# Pairing with a strand edge: a minibinder for a UTRA domain

An exposed β-strand edge poses a double problem. Its backbone offers hydrogen bonds, but water can supply those too, and a partner must also fit the mixed polar and nonpolar side chains alongside. This was the problem set by a UTRA domain-containing protein from Alteromonadales.

Target sequence: MFNSDFSQLNQEKEESKQLLLNTINLAFNQPTKVYEICRVRSLDERPVMVEEIYCLADDFIGLPDKELTGSITAIFQDDYQVNITAESSSIYVTALPGHVAKLLNLNSGASCLKIIRQRYAAEHILVDYNIEYWVHGAIEIKVESH

Starting binder, 81 residues: SPSKFSITIRLDKDKDLLTVTFNENGPTIPFPIEGLPKFTLVIDIEGFRIIVELFRDGDKITLFIFVYDPDGNLIEEYEET

The binder's fourth strand paired with target residues E87 to I91, while its third strand lay against target I115, R117 and W134. A script chose mutations, each applied to the running best. No design was made or assayed, so all structures and binding effects here are computed predictions.

## 1. I45->A

Binder I45, on the fourth strand, rested against target V93. Versus the running best, the I45->A variant was predicted to be the weaker binder and was dropped. Alanine only grazed target V93 and I139, its methyl group probably too short to cover this nonpolar patch.

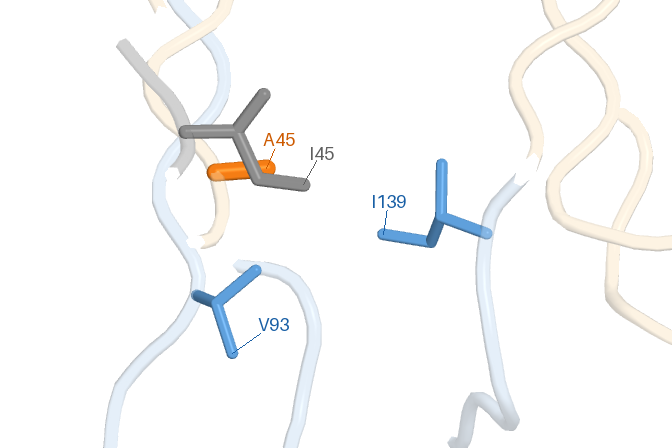
I45->A beside target V93 and I139, with the old side chain gray, the new one orange and target residues blue. Here and below, any dashes link polar atoms that lie close in one sampled model; only those that persist from model to model count as bonds in the text.

## 2. I43->N

On the same strand, binder I43 lay against target I91. Relative to the running best, I43->N weakened the predicted association and was rejected. The variant could not be placed confidently, so its contacts were unknown. An amide facing hydrocarbon would plausibly give up water without finding a replacement partner.

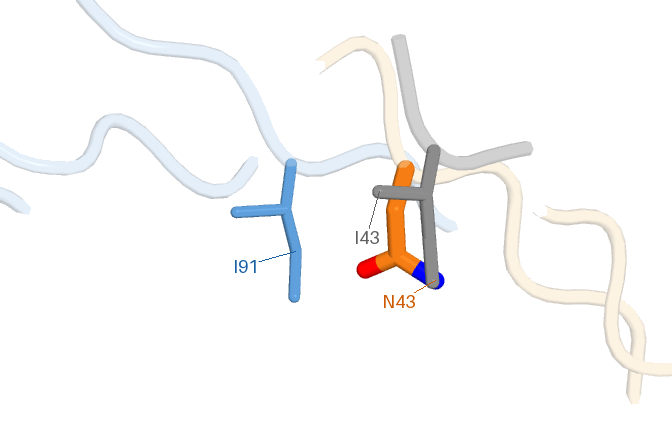
I43->N near target I91.

## 3. F31->L

Binder F31, on the third strand, contacted target I91, I115 and R117. Predicted binding with F31->L worsened greatly, and phenylalanine stayed. No reliable pose emerged. Leucine is also hydrophobic, so the missing property may have been the reach or flat face of an aromatic ring.

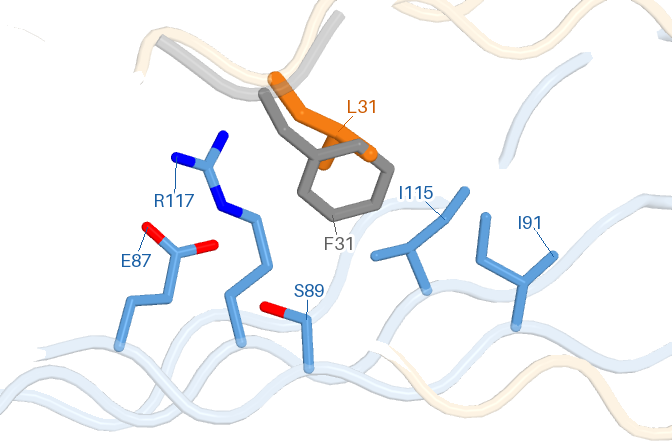
F31->L among target E87, S89, I91, I115 and R117.

## 4. L36->F

Binder L36, in the loop before the fourth strand, covered target I84, T85 and A86. With L36->F, the binder appeared in the model to bind about as tightly, and leucine was retained. The ring kept those neighbors and reached target E87, while binder T40 gained a hydrogen bond to target S88. The site seemed to accept extra bulk without rewarding it.

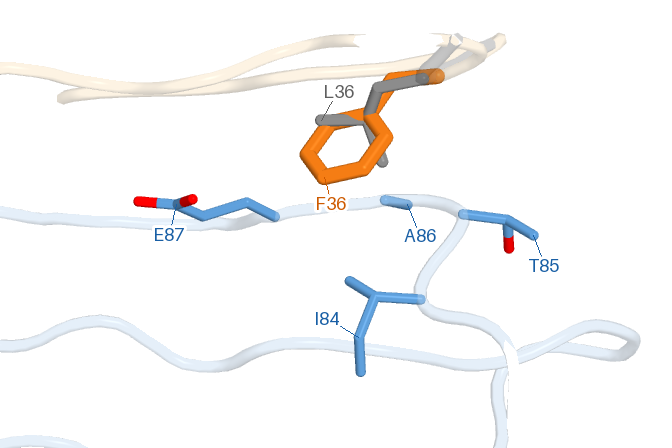
L36->F beside target I84, T85, A86 and E87.

## 5. I29->M

Binder I29, on the third strand, sat against target I115 and W134. Taken alone, the I29->M variant was expected to bind less tightly than the running best and was set aside. Methionine kept both partners and added target L113, so lost contacts could not explain the result. Its flexible chain may have cost more to immobilize than branched isoleucine.

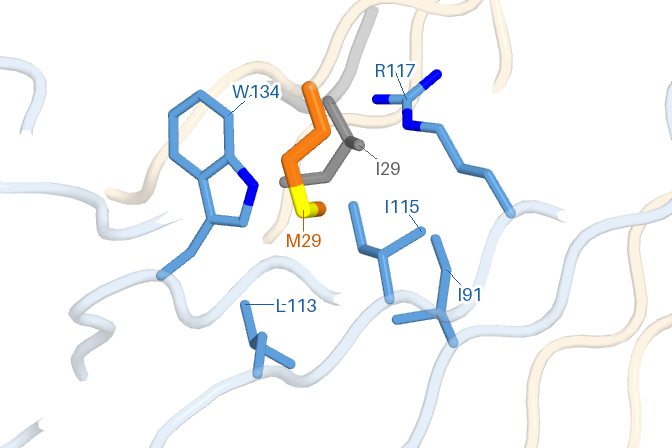
I29->M among target I91, L113, I115, R117 and W134.

## 6. I29->Y

Tyrosine next replaced the same isoleucine next to target I115 and W134. Versus the running best, the I29->Y variant was computed to be a far weaker binder and was discarded. Its position on the target was uncertain. A large, rigid ring may not have fitted a space suited to a compact side chain.

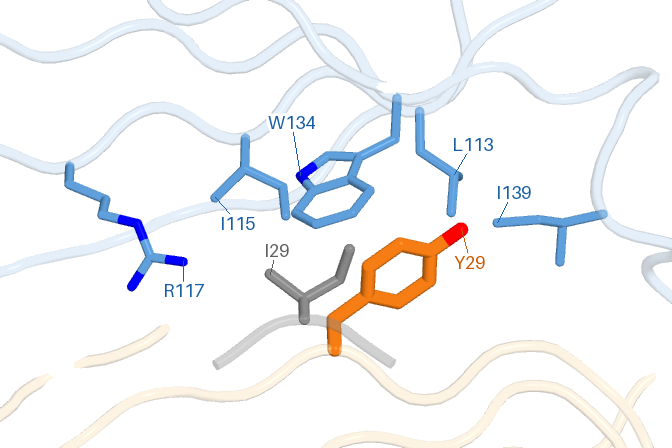
I29->Y near target L113, I115, R117, W134 and I139.

## 7. I29->E

Glutamate then took the place of binder I29 at the target I115 and W134 patch. Relative to the running best, I29->E sharply weakened the modelled association, and isoleucine remained. Again no dependable pose was found. Target R117 was nearby, but any attraction to it probably could not repay stripping water from a carboxylate in nonpolar surroundings.

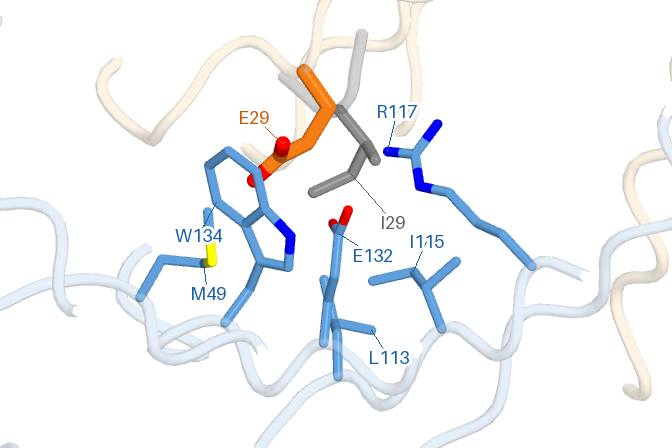
I29->E, laid onto the earlier design's pose, near target L113, I115, R117, E132 and W134.

## 8. L36->S

Serine replaced binder L36, which spanned target I84 to A86. Computed binding with L36->S worsened, and the mutation was not kept. Serine hydrogen-bonded to the backbone of target I84 and touched T85, but no longer packed against I84 or A86. Since phenylalanine had been tolerated, nonpolar coverage seemed worth more here than an added polar bond.

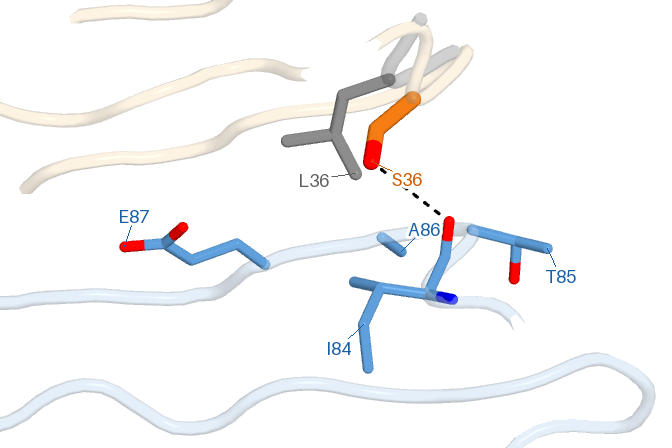
L36->S beside target I84, T85, A86 and E87.

## 9. P30->W

Binder P30, on the third strand, touched target W134 and hydrogen-bonded through its backbone to target R117. With P30->W, the binder was predicted to bind about as tightly, so proline stayed. The backbone bond survived, but the W134 contact did not. Elsewhere, binder F5 and T8 formed backbone bonds with target I141 and K142, and binder R10 met target H146, without evident net benefit.

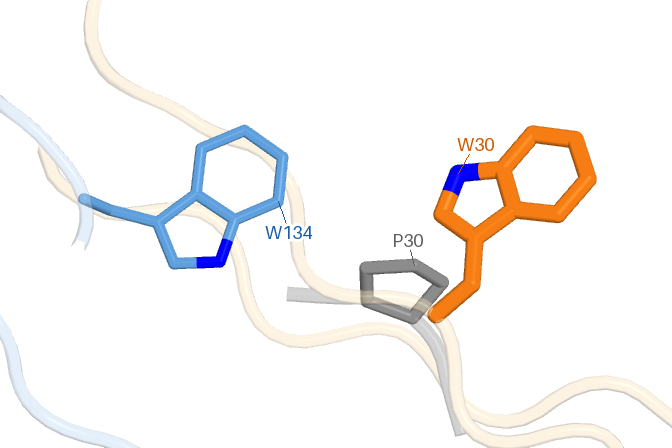
P30->W beside target W134.

## 10. I7->N

Binder I7, in the first helix, had no persistent contact with the target. Taken alone, the I7->N variant was predicted to bind more tightly, and it became the running best. Asparagine made no persistent contact either, so the interface offered no direct explanation. An effect on the binder's own conformation was possible but unproven.

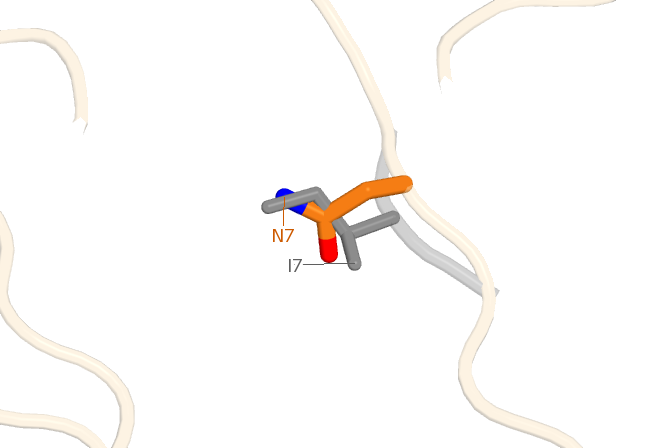
I7->N, with no target residue close enough to be drawn.

## 11. I45->W

In the new running best, binder I45 only brushed target V93 and L113. Versus that design, the I45->W variant was expected to be a much weaker binder and was rejected. Tryptophan lay against target I139 instead. Together with the alanine result, this suggested a position suited to a medium-sized side chain, with an indole too bulky to settle beside V93.

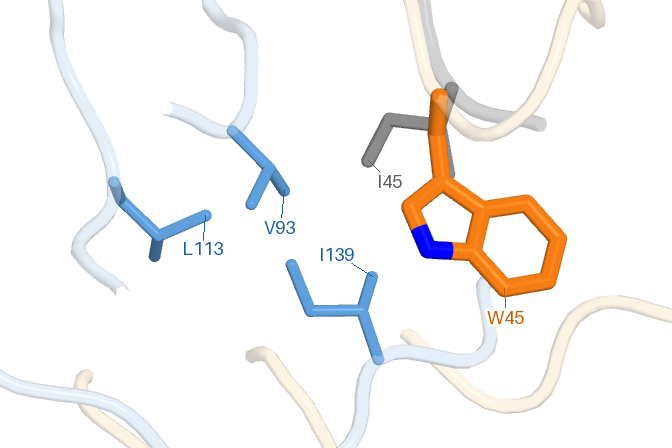
I45->W near target V93, L113 and I139.

## 12. T40->Q

Binder T40, on the fourth strand, shared backbone hydrogen bonds with target E87 and S89. Relative to the running best, T40->Q left the predicted association essentially unaltered and was not adopted. Those bonds persisted, and binder I45 gained contact with target I139 and I141. Main-chain pairing can tolerate different side chains, which probably explained the indifference.

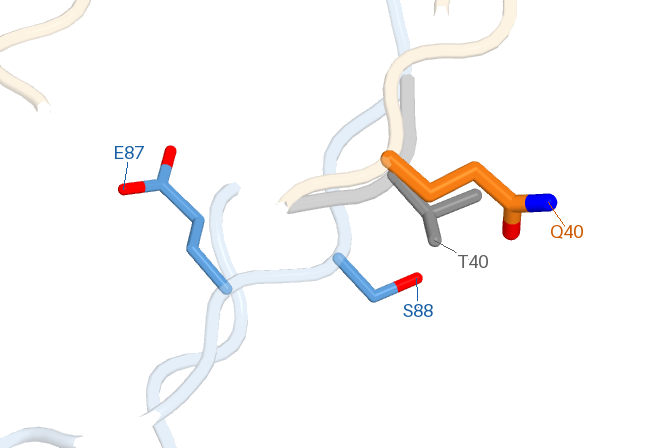
T40->Q beside target E87 and S88.

## 13. F31->Y

Binder F31 now lay against target S89, I91, I115 and R117. Modelled binding with F31->Y improved, and this mutation joined I7->N in the running best. Tyrosine hydrogen-bonded to target S89 and packed against E87, S89, I91 and R117, leaving I115. It apparently kept the ring that leucine had lacked while supplying a hydroxyl to a polar neighbor. The pose also shifted, bringing binder F5 onto target I141 and binder T40 into a hydrogen bond with target S88, so the gain may not have been purely local.

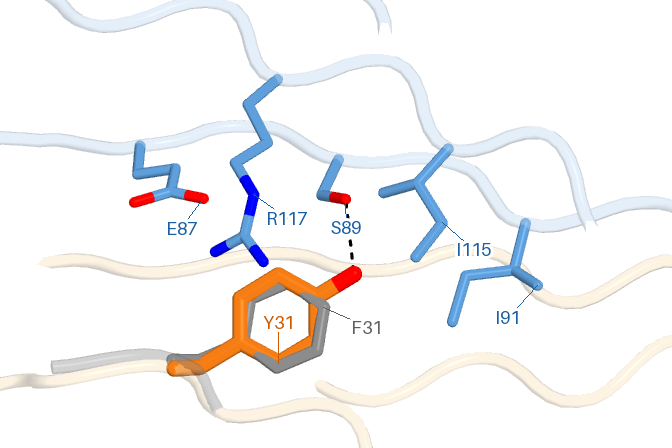
F31->Y among target E87, S89, I91, I115 and R117.

## 14. P37->K

Binder P37, in the loop leading into the fourth strand, rested on target T85. With P37->K, the binder was computed to bind more tightly, and the mutation was carried forward. The new residue formed a backbone-to-backbone hydrogen bond with T85. Unlike proline, lysine has an amide hydrogen and a less constrained main chain, so the benefit probably came from extended strand pairing rather than charge.

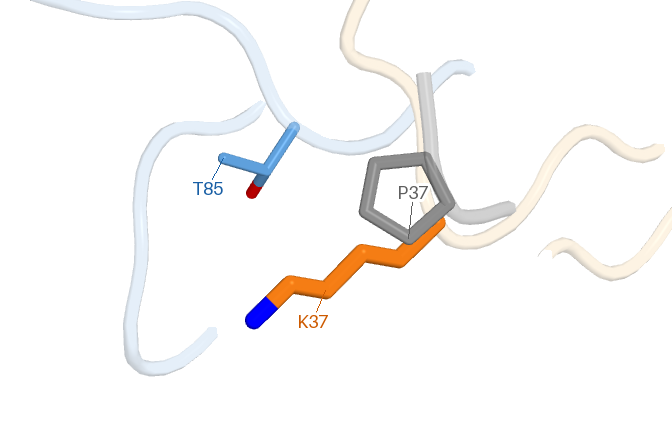
P37->K beside target T85.

## 15. E46->R

Binder E46, in the loop after the fourth strand, skimmed target I139 and E140. Taken alone, the E46->R variant was expected to bind about as tightly as the running best, which stood. Arginine found no lasting partner. Reversing the charge near target E140 presumably mattered little because the side chain remained mostly in water.

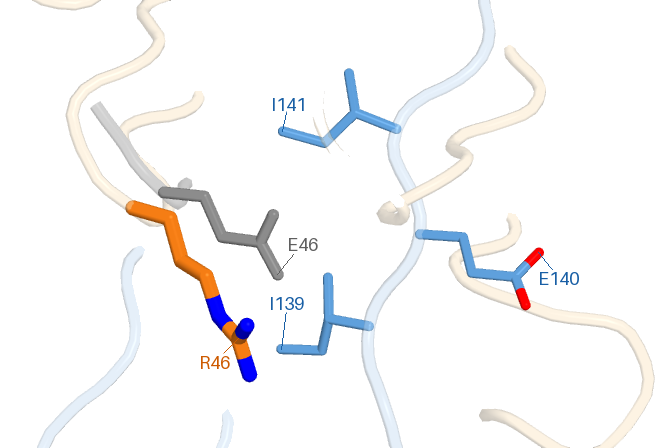
E46->R near target I139, E140 and I141.

## 16. P27->K

Binder P27, in the loop before the third strand, now nestled against target W134 and H136. Versus the running best, the P27->K variant was predicted to be the weaker binder and was dropped. Lysine made only glancing contact with target V135 and H136, and binder I45 left target V93. Proline's ring often packs well on aromatic faces, a role that flexible lysine apparently could not fill.

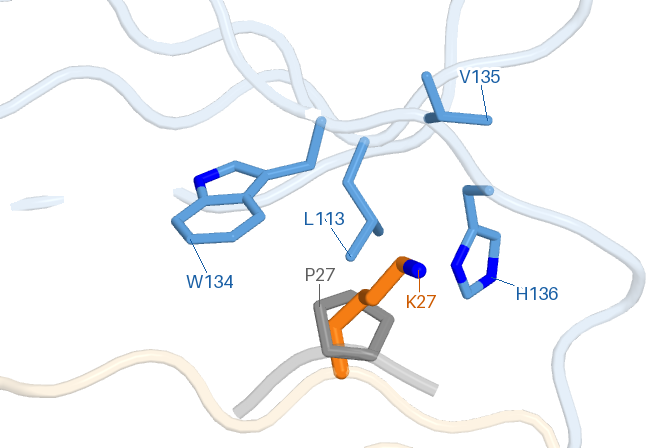
P27->K near target L113, W134, V135 and H136.

## 17. P30->N

Binder P30 still touched target W134 and held its backbone bond to target R117. Relative to the running best, P30->N scarcely altered the computed association, and proline was retained. Asparagine preserved the backbone bond but lost W134, and binder I45 lost target V93. As with tryptophan, the main chain seemed to supply what mattered at position 30.

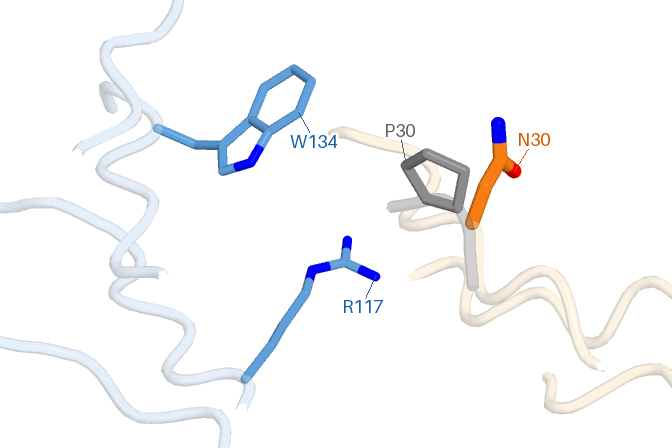
P30->N beside target R117 and W134.

## 18. K38->A

Binder K38, on the fourth strand, paired through its backbone with target T85 and E87. Predicted binding with K38->A held, and the running best was unchanged. Alanine kept the E87 bond but not the T85 bond. Binder T40 also lost its bond to target S88, and binder I45 its contact with target V93. The contacts did not explain why these losses cost so little, though the lysine side chain seemed dispensable.

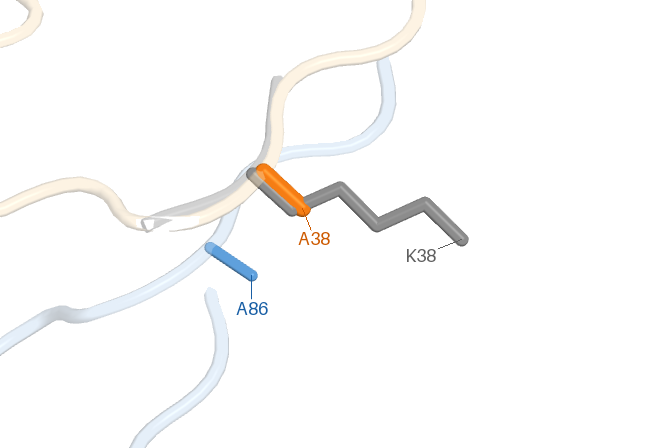
K38->A beside target A86.

## 19. N23->L

Binder N23, a loop residue, hydrogen-bonded to the backbone of target A138. With N23->L, the binder appeared in the model to bind about as tightly, and asparagine stayed. Leucine gave up the bond and merely brushed target E140. A peripheral hydrogen bond competing with water may have been worth little.

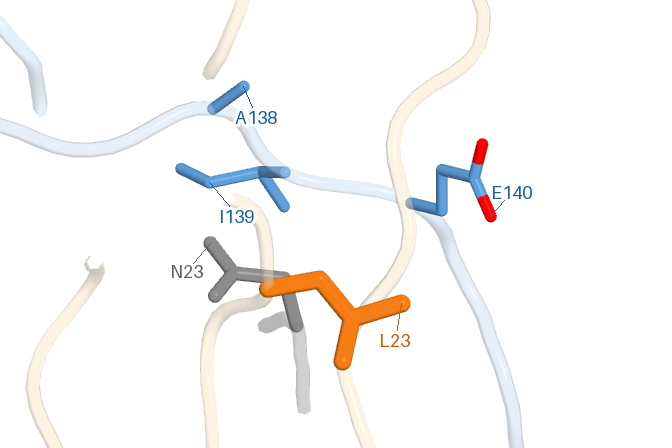
N23->L near target A138, I139 and E140.

## The final design and the target's preferences

The best design overall carried I7->N, F31->Y and P37->K. Its interface was modelled with confidence, and its predicted binding was far better than that of the starting binder.

Final sequence: SPSKFSNTIRLDKDKDLLTVTFNENGPTIPYPIEGLKKFTLVIDIEGFRIIVELFRDGDKITLFIFVYDPDGNLIEEYEET

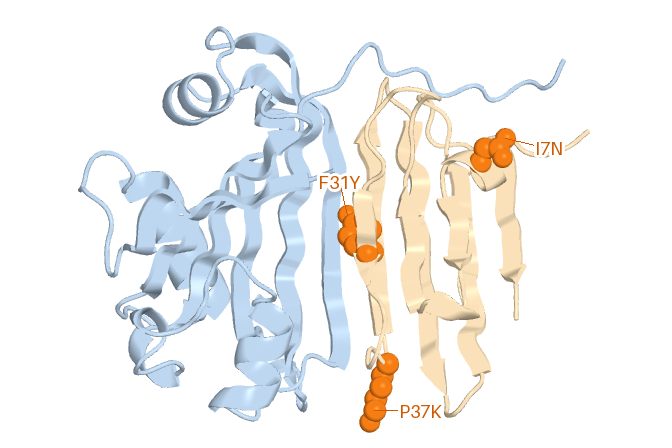
The final complex, with the target pale blue, the binder pale orange and side chains that differ from the start shown as orange spheres.

The predictions favored a binder whose residues 37, 38, 40, 42 and 44 paired through the backbone along target T85 to I91, with lysine preferred to proline at 37. Beside that pairing, they favored isoleucine at binder 29 against target I115 and W134, at 43 against target I91, and at 45 near target V93. Binder 31 called for an aromatic ring, preferably tyrosine reaching target S89. Binder 36 suited a substantial nonpolar side chain over target I84 to A86, and 27 suited proline against target W134 and H136. Asparagine was preferred at binder 7 for reasons the contacts did not reveal.

Binder positions 23, 30, 38, 40 and 46 tolerated the replacements tried. The predictions argued against polar or charged groups on the nonpolar patches, large rings at 29 or 45, methionine at 29, and smaller side chains at 31, 36 or 45. Throughout, they favored the fit of each side chain over the mere addition of contacts.